# Fitting a nanobody to a ribonuclease P protein

A loop proline, flanked by a histidine and a leucine, marks the site studied here on the ribonuclease P protein component from Chloroflexota. All structures and binding outcomes below are computed, reflecting the predicted quality of the interface with no experiment behind them.

Target sequence: MIVMRRQNDFRRVRHSGRSWVHPLAVLQIIKNSRSYSRIGFVASRHVGNAVKRNRVKRLMREAFHHHESNILDGWDLLLIARPTLGNCNVDDVISAVYYLLSQSALLINSGTENSR

Starting nanobody (VHH): QVQLQESGGGLVQAGGSLRLSCTTSGRTDSIKAMSWFRQAPGEEREFVGAIWLPGDPTFYADSVKGRFTISRDNAKNTFYLQMNSLKTEDTAVYYCAATKNYTVTGVEKMNYWGQGTQVTVSS

This is the structural model for those sequences.
Amino acid sequence: MIVMRRQNDFRRVRHSGRSWVHPLAVLQIIKNSRSYSRIGFVASRHVGNAVKRNRVKRLMREAFHHHESNILDGWDLLLIARPTLGNCNVDDVISAVYYLLSQSALLINSGTENSR
Amino acid sequence: QVQLQESGGGLVQAGGSLRLSCTTSGRTDSIKAMSWFRQAPGEEREFVGAIWLPGDPTFYADSVKGRFTISRDNAKNTFYLQMNSLKTEDTAVYYCAATKNYTVTGVEKMNYWGQGTQVTVSS
């Protein structure tokens, strides 16, 4: 899975309008024309200063990596932190990512959640 | 301190319905989510479904998805588990639980538990 970094890619996914909400994060998705999926991580100024935003992105990346092999190919994903995420441990974020992937029907195997 | 009390359990025939209630009292401002768990004889306690208080999203175990619905009545400080199309394998003691965390599926993550209510589904 490839990390998206281009602003045009972020804008396209956000403009798609398909989103799912969790208290910690929002997931936005759009079908792509590739044989693989891509992921972008967003932490706005509502999350805090640059140090806080970088910490939140690291938490999201770590949590997302936990599920990465169980995500369908052919999708562009944006995971957008809500302000509360920065105060949570990685297990809460892993659980939040699982919920969002499940609701958006992106899991290959829906039978496993790591809630440790 | 938060206190949880389940009610609404009983005996029902397969294909039938029951509605469980969980009434909350005490200081609930730190509670992030409410979960339902169940335990059949000789089994470990298993996740059934949950509701997060901010915004009220819900999440369900695959075994009950489409049959069970969680809802909330803030005026009565009450959470409900509507159980439809009941099967004999749904027979268990059902527990209401509350957590100060955002993880809703782990027994070890729950801070408060009710006493449980028995649901028996006969064929």
């Amino acid at each position: 899975m490839i990390v998206m970094r281009r602003q045009n890619d972020f804008r396209r996914v956000r403009h798609s309008g398909r989103s799912w909400v969790h208290p910690l994060a929002v997931l936005q998705i759009i079908k792509n024309s590739r044989s693989y999926s891509r992921i972008g991580f967003v932490a706005s100024r509502h999350v805090g200063n640059a140090v806080k935003r970088n910490r939140v992105k690291r938490l999201m990346r770590e949590a997302f990596h936990h599920h990465e092999s169980n995500i369908l190919d052919g999708w562009d994903l944006l995971l957008i932190a809500r302000p509360t995420l920065g105060n949570c441990n990685v297990d809460d974020v892993i659980s939040a990512v699982y919920y969002l992937l499940s609701q958006s029907a992106l899991l290959i195997n829906s039978g496993t959640e790591n809630s440790r | 301190q938060v206190q949880l009390q389940e009610s609404g359990g009983g005996l029902v025939q397969a294909g039938g319905s029951l509605r469980l209630s969980c009434t909350t009292s005490g200081r609930t401002d730190s509670i992030k989510a409410m979960s339902w768990f169940r335990q059949a004889p000789g089994e470990e306690r298993e996740f059934v479904g949950a509701i997060w208080l901010p915004g009220d999203p819900t999440f369900y175990a695959d075994s009950v998805k489409g049959r069970f619905t969680i809802s909330r009545d803030n005026a009565k400080n009450t959470f409900y588990l509507q159980m439809n199309s009941l099967k004999t394998e749904d027979t268990a003691v059902y527990y209401c639980a509350a957590t100060k965390n955002y993880t809703v599926t782990g027994v070890e993550k729950m801070n408060y538990w009710g006493q449980g209510t028995q649901v028996t589904v006969s064929s």

Numbering runs sequentially along each chain, without an antibody scheme. At the start, the binder's CDR2 and CDR3 loops both reach that proline, Pro23, and the target helix running from Asp91 past Tyr99. Each mutant is built on and compared with the incumbent, the best design so far.

## CDR3 near the target's tail, CDR2 at its helix

Q: What does G106K, in CDR3, do?

A: Predicted affinity rises, and the mutant becomes the incumbent. The binder's Gly106 has no stable contact, and Lys106 only grazes Asn114 in the target's C-terminal tail. So faint a contact does not explain the gain.

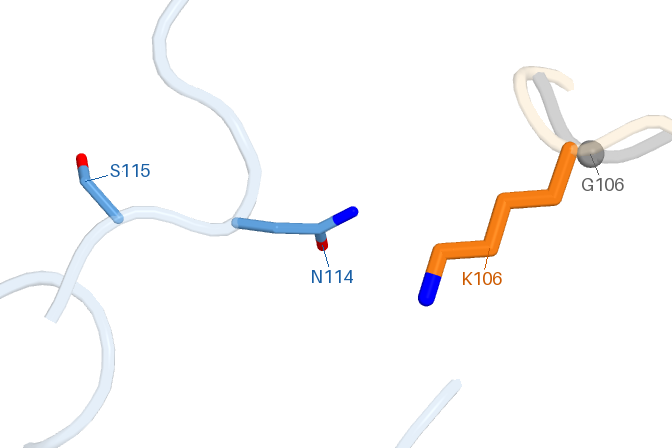
G106K, with the old side chain in gray, the new one in orange and target residues Asn114 and Ser115 in blue. Throughout, dashed lines are the polar contacts of just the one model drawn; some don't hold up in repeat predictions, and the text doesn't count them.

Q: How does F59Y, in CDR2, fare?

A: Computed binding goes down sharply. The binder's Phe59 rests against the target's Tyr98 and Tyr99, whereas the mutant cannot be placed reliably. The added hydroxyl may lack room or a polar partner among these rings.

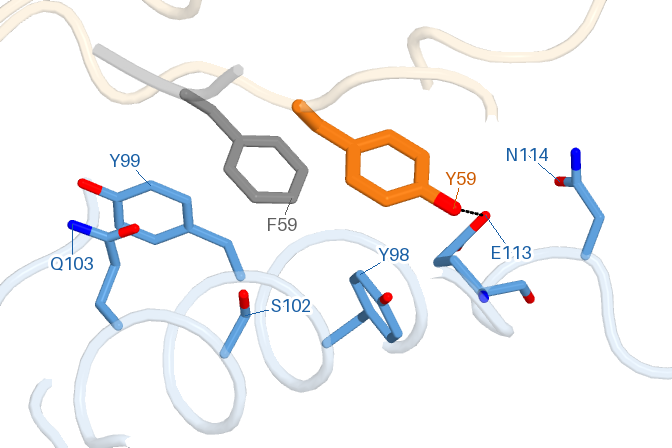
F59Y beside target residues including Tyr98, Tyr99, Ser102 and Gln103.

## Around the target's Arg82 and Asp92

Q: What follows from P54D, in CDR2?

A: Predicted affinity rises greatly, and the mutation is kept. Pro54 makes no lasting contact, but the binder's Asp54 lies against target Pro23 and forms a salt bridge with target Arg82. Binder Tyr102 also gains contact with target Thr84. Charge pairing probably helps, though removing proline may also relax the loop.

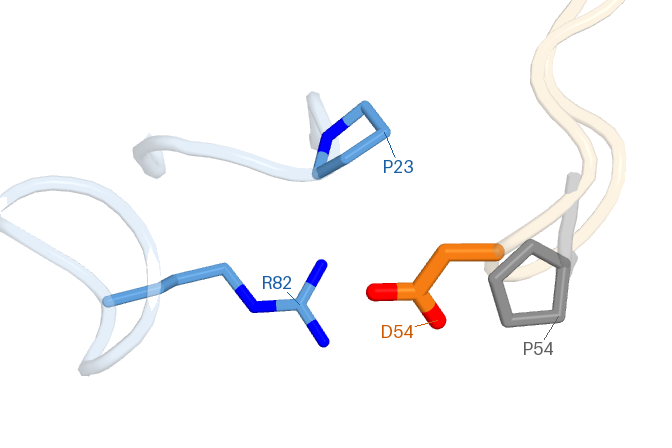
P54D with the target's Pro23 and Arg82.

Q: What happens when T103S removes a methyl group in CDR3?

A: There is a large fall in predicted affinity. Binder Thr103 hydrogen-bonds to the target's Asp92 and Ser95 and nestles against the latter, while Ser103 bonds to target Asn89 and Asp92. The nanobody shifts, and its Trp52 and Phe59 both lose target Tyr99, although its Pro57 gains that contact. The methyl may help hold the binder in register.

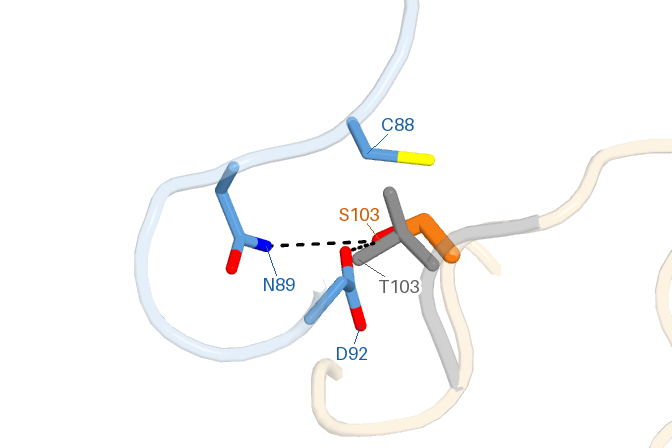
T103S near target Cys88, Asn89 and Asp92, with the old binder laid onto the new pose.

Q: How does the CDR2 pair D54Q/T58W compare?

A: Computed binding goes down. The binder's Gln54 only brushes target Pro23 and Arg82, while its Trp58 keeps the backbone hydrogen bond that Thr58 makes to target Tyr99. The lost salt bridge is the likelier cause, but the mutations are not tested apart.

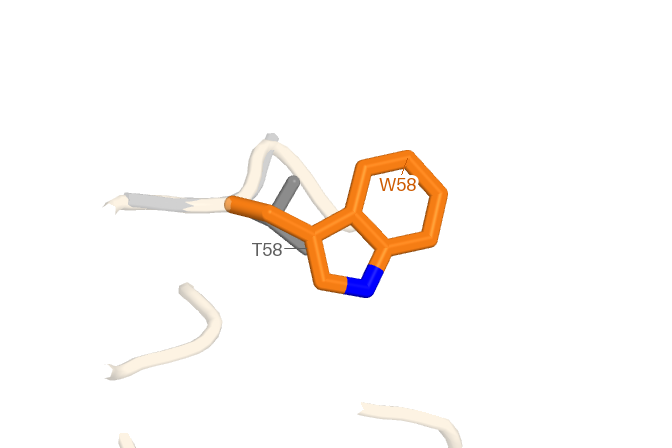
T58W, with no target residue near enough to be drawn.

## The target's Pro23 patch and tail

Q: What is the effect of Y102F, in CDR3?

A: Predicted affinity is about level, and the incumbent stays. Like Tyr102, the binder's Phe102 sits against target Pro23, Leu24, Thr84, Cys88 and Asp92, with a backbone hydrogen bond to the last. It also reaches target His22. The hydroxyl appears dispensable.

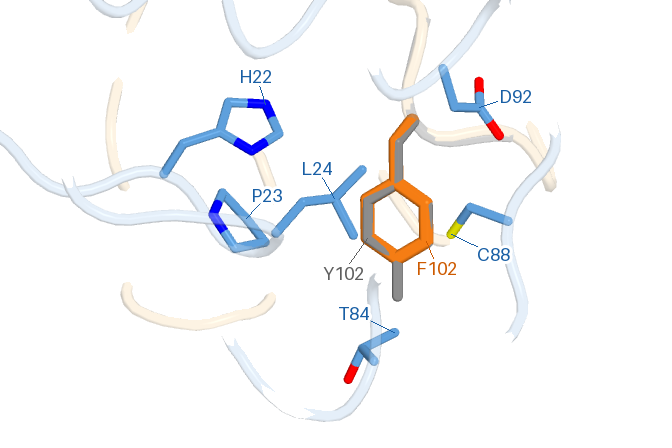
Y102F among target His22, Pro23, Leu24, Thr84, Cys88 and Asp92.

Q: Further along CDR3, what does T105N do?

A: Predicted affinity falls. The binder's Asn105 retains a hydrogen bond to target Glu113 but loses threonine's close packing there, and binder Tyr102 parts from target Thr84. The hydrogen bond alone seems not to replace what threonine offers.

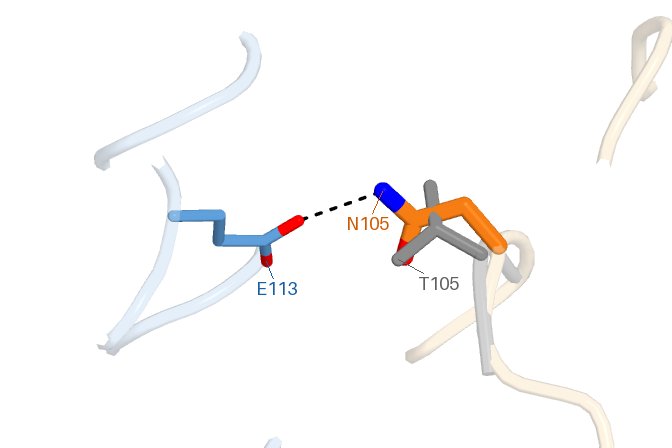
T105N next to the target's Glu113.

Q: What comes of W52L/P57M, both in CDR2?

A: Computed binding goes down steeply. In the incumbent, Trp52 covers the target's His22, Pro23 and Tyr99, and binder Pro57 meets the same proline. The mutant has no dependable modelled position. Losing the broad indole is a plausible cause, though methionine may share the blame.

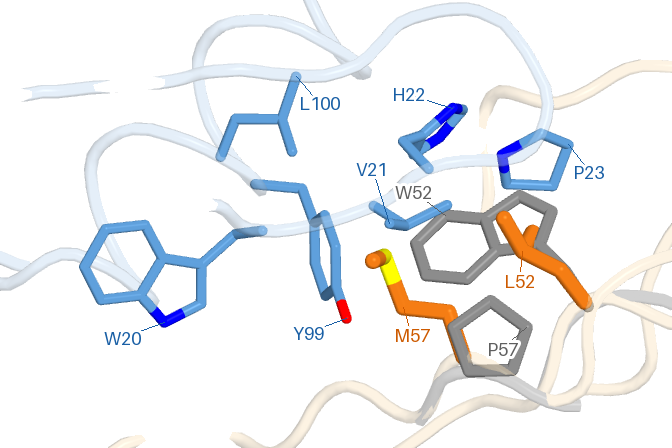
W52L/P57M laid onto the earlier design's pose, near target residues including Val21, His22, Pro23 and Tyr99.

Q: How does P57I/E108R, spanning CDR2 and CDR3, turn out?

A: Computed binding goes up, and both mutations are carried forward. Where binder Pro57 meets only target Pro23, Ile57 adds the target's Val21, His22 and Tyr99. Binder Glu108 has no regular partner, but Arg108 lies along target Arg116 and hydrogen-bonds to its backbone. The binder's Lys106 and framework Phe47 also gain tail contacts, while its Asp54 leaves target Pro23. Fuller hydrophobic packing and a better-held tail could each contribute.

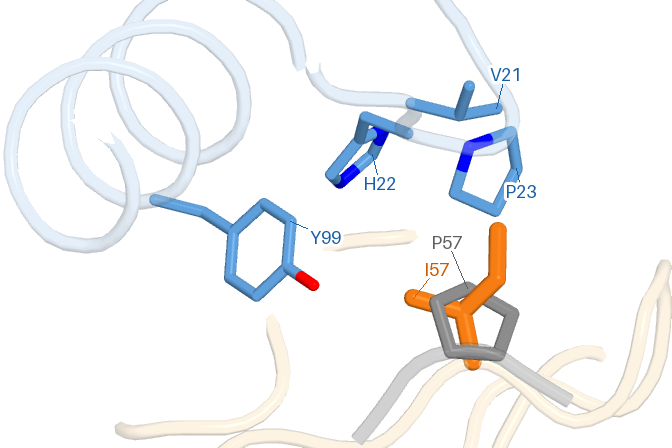
P57I with target Val21, His22, Pro23 and Tyr99.

Q: What does Y102R do in CDR3?

A: Predicted affinity falls a long way. Binder Tyr102 occupies the largely nonpolar patch around target Pro23, Leu24 and Cys88, and with arginine no trustworthy arrangement emerges. Since phenylalanine is tolerated, the patch probably prefers a flat, uncharged ring.

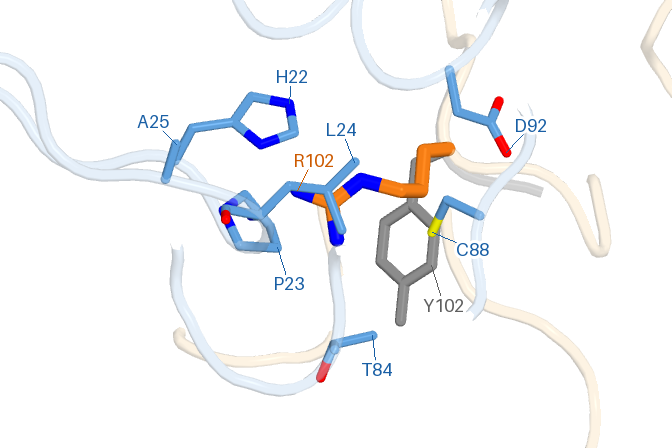
Y102R laid onto the earlier design's pose, amid target residues including Pro23, Leu24, Thr84, Cys88 and Asp92.

## Along the target's helix, from Asp91 to Tyr99

Q: What is the result of T105L/K109R, in CDR3?

A: Computed binding goes down. The binder's Leu105 touches target Tyr98 and Glu113 but cannot make threonine's hydrogen bond to the glutamate. Binder Arg109 trades lysine's salt bridge with target Asp91 for one with Asp92, plus a hydrogen bond to target Asn89. Elsewhere, binder Thr58 loses its bond to target Tyr99. Either mutation could be responsible.

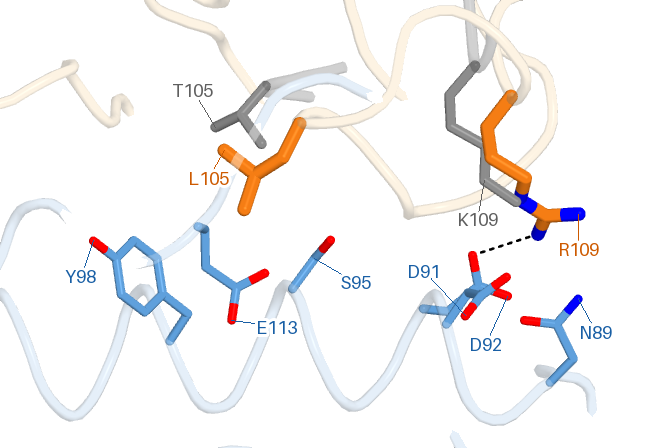
T105L/K109R with target Asn89, Asp91, Asp92, Ser95, Tyr98 and Glu113.

Q: How does T58V, in CDR2, compare with the incumbent?

A: Computed binding is essentially unchanged, so threonine stays. Binder Thr58 bonds through its backbone to target Tyr99, which Val58 merely skims. Neither that bond nor the threonine hydroxyl seems to count for much.

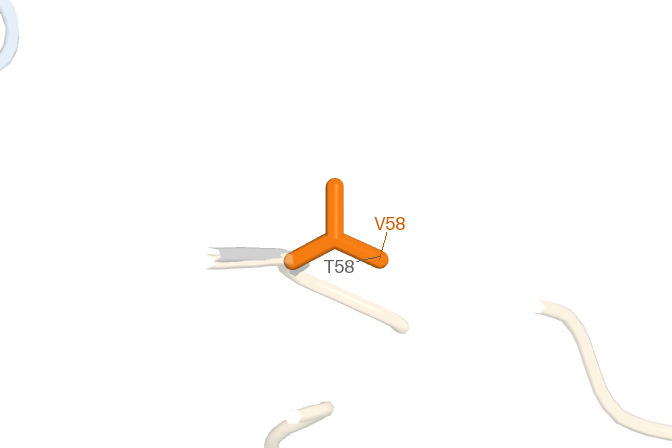
T58V, with no target residue within drawing range.

Q: What happens with T103A, in CDR3?

A: Predicted affinity falls. The binder's Ala103 keeps the backbone hydrogen bond to target Asp92 but gives up the side-chain bond and the fit against target Ser95. A new backbone bond from binder Tyr102 to that serine apparently does not compensate.

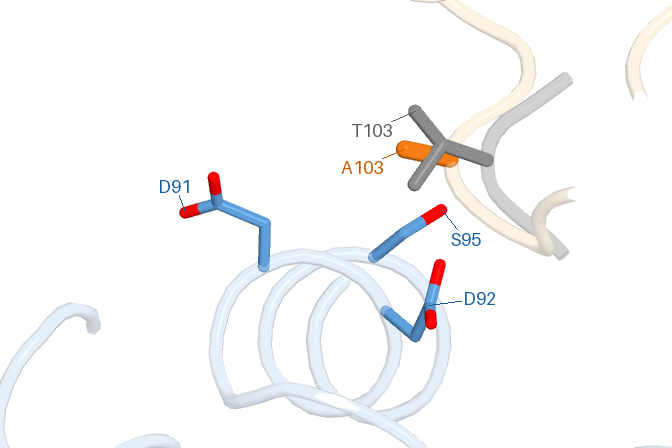
T103A beside target Asp91, Asp92 and Ser95.

Q: Where does W52F/V107Q, in CDR2 and CDR3, lead?

A: Computed binding goes far down. The binder's Phe52 still meets target His22 and Pro23 but, unlike tryptophan, misses target Tyr99. Binder Gln107 loses valine's backbone-to-backbone hydrogen bond with target Ser115 and hardly reaches Arg116 beside it. A smaller ring and a looser tail may both matter, and their shares cannot be separated.

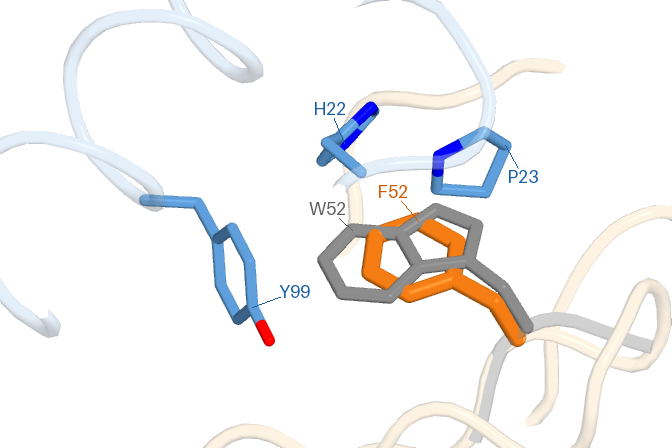
W52F with target His22, Pro23 and Tyr99.

Q: What does T58I/T103N, in the same two loops, do?

A: Predicted affinity falls. The binder's Asn103 stays against target Ser95 but loses threonine's hydrogen bonds to target Asp92, and binder Phe47 and Lys106 shed tail contacts. Binder Ile58 only skims target Tyr99, as the tolerated valine does, which makes T103N the likelier cause without proving it.

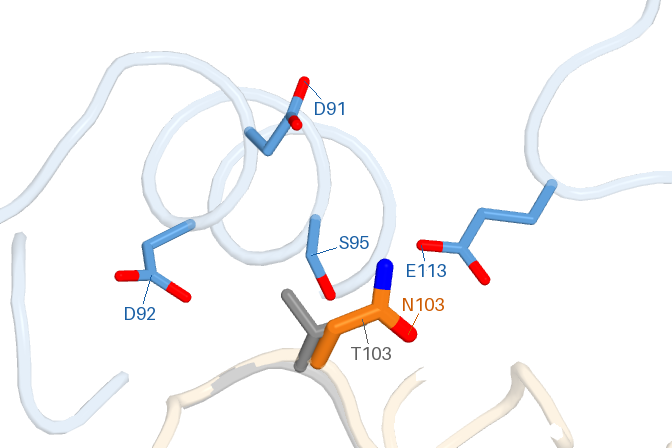
T103N near target Asp91, Asp92, Ser95 and Glu113.

Q: Back in CDR2, how does F59M fare?

A: Computed binding goes down. Binder Phe59 spans the target's Tyr98 and Tyr99, while Met59 holds only the latter. Together with the tyrosine result, this suggests that the spot suits a plain hydrophobic ring.

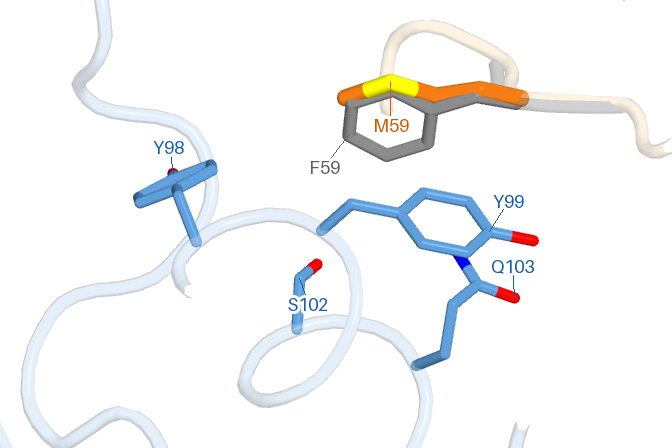
F59M with target Tyr98, Tyr99, Ser102 and Gln103.

Q: What does T103S do now that the incumbent carries P57I/E108R?

A: Predicted affinity falls again, though less steeply. The binder's Ser103 bonds to the backbone of target Asp91 in place of threonine's contacts with target Asp92 and Ser95. In both backgrounds serine finds a different partner, so the methyl may help orient the hydroxyl.

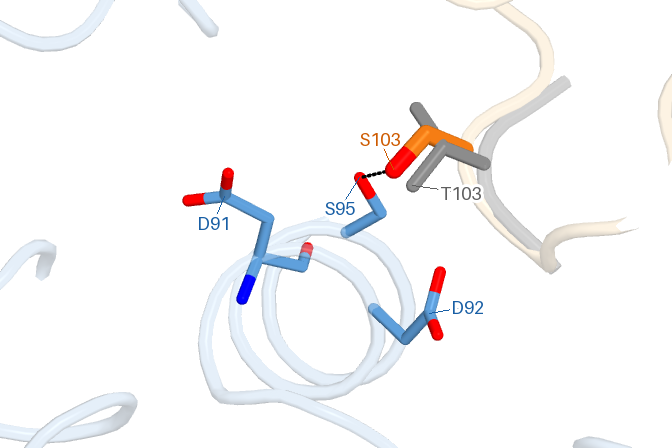
T103S alongside target Asp91, Asp92 and Ser95.

Q: What is the outcome of T103L/R108Y, in CDR3?

A: Computed binding goes down by a wide margin. Binder Leu103 keeps the backbone bond to target Asp92 and the contact with Ser95, but has no hydroxyl to offer. Binder Tyr108 scarcely meets target Arg116, which Arg108 holds, and the binder's Phe47 and Val107 lose their bonds to target Ser115. Losses at helix and tail probably add up.

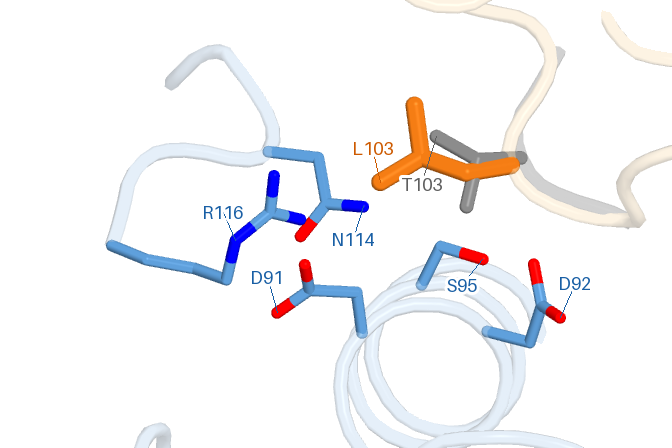
T103L with target Asp91, Asp92, Ser95, Asn114 and Arg116.

## The whole interface

The best design overall carries P54D/P57I/G106K/E108R, and its predicted affinity is far above that of the start.

Final sequence: QVQLQESGGGLVQAGGSLRLSCTTSGRTDSIKAMSWFRQAPGEEREFVGAIWLDGDITFYADSVKGRFTISRDNAKNTFYLQMNSLKTEDTAVYYCAATKNYTVTKVRKMNYWGQGTQVTVSS

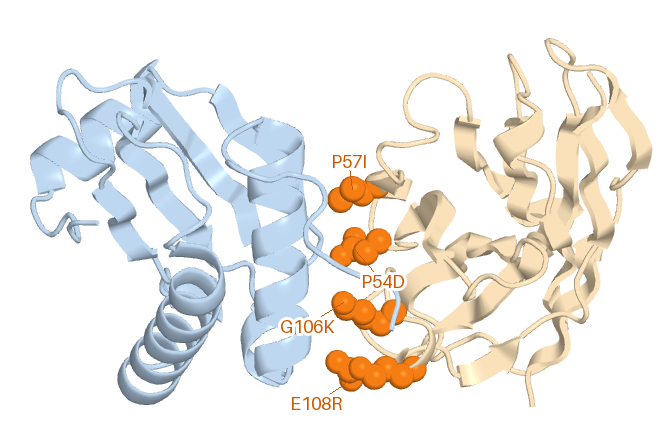
The final complex, with the target in pale blue, the binder in pale orange and side chains that differ from the start as orange spheres.

Around the target's Pro23, Tyr98 and Tyr99, the predictions favor broad hydrophobic cover from the binder: tryptophan at 52, isoleucine at 57, phenylalanine at 59, and tyrosine or phenylalanine at 102. The evidence for 52 and 57 comes only from paired mutations. Aspartate is favored at binder position 54, although its salt bridge to target Arg82 is not among the final model's steady contacts.

Along the helix, they favor binder Thr103, which both bonds to target Asp92 and fits against Ser95, with binder Lys109 opposite target Asp91. At the tail, they favor the binder's Thr105 and Lys106, which in the final model engage target Glu113 by a hydrogen bond and a salt bridge respectively, while binder Val107 and Arg108 hold the tail's backbone.

Binder position 58 tolerates valine. The predictions argue against tyrosine or methionine at 59, arginine at 102, asparagine at 105 and replacing the threonine at 103, and, less certainly, against shrinking 52 or removing the charge at 54.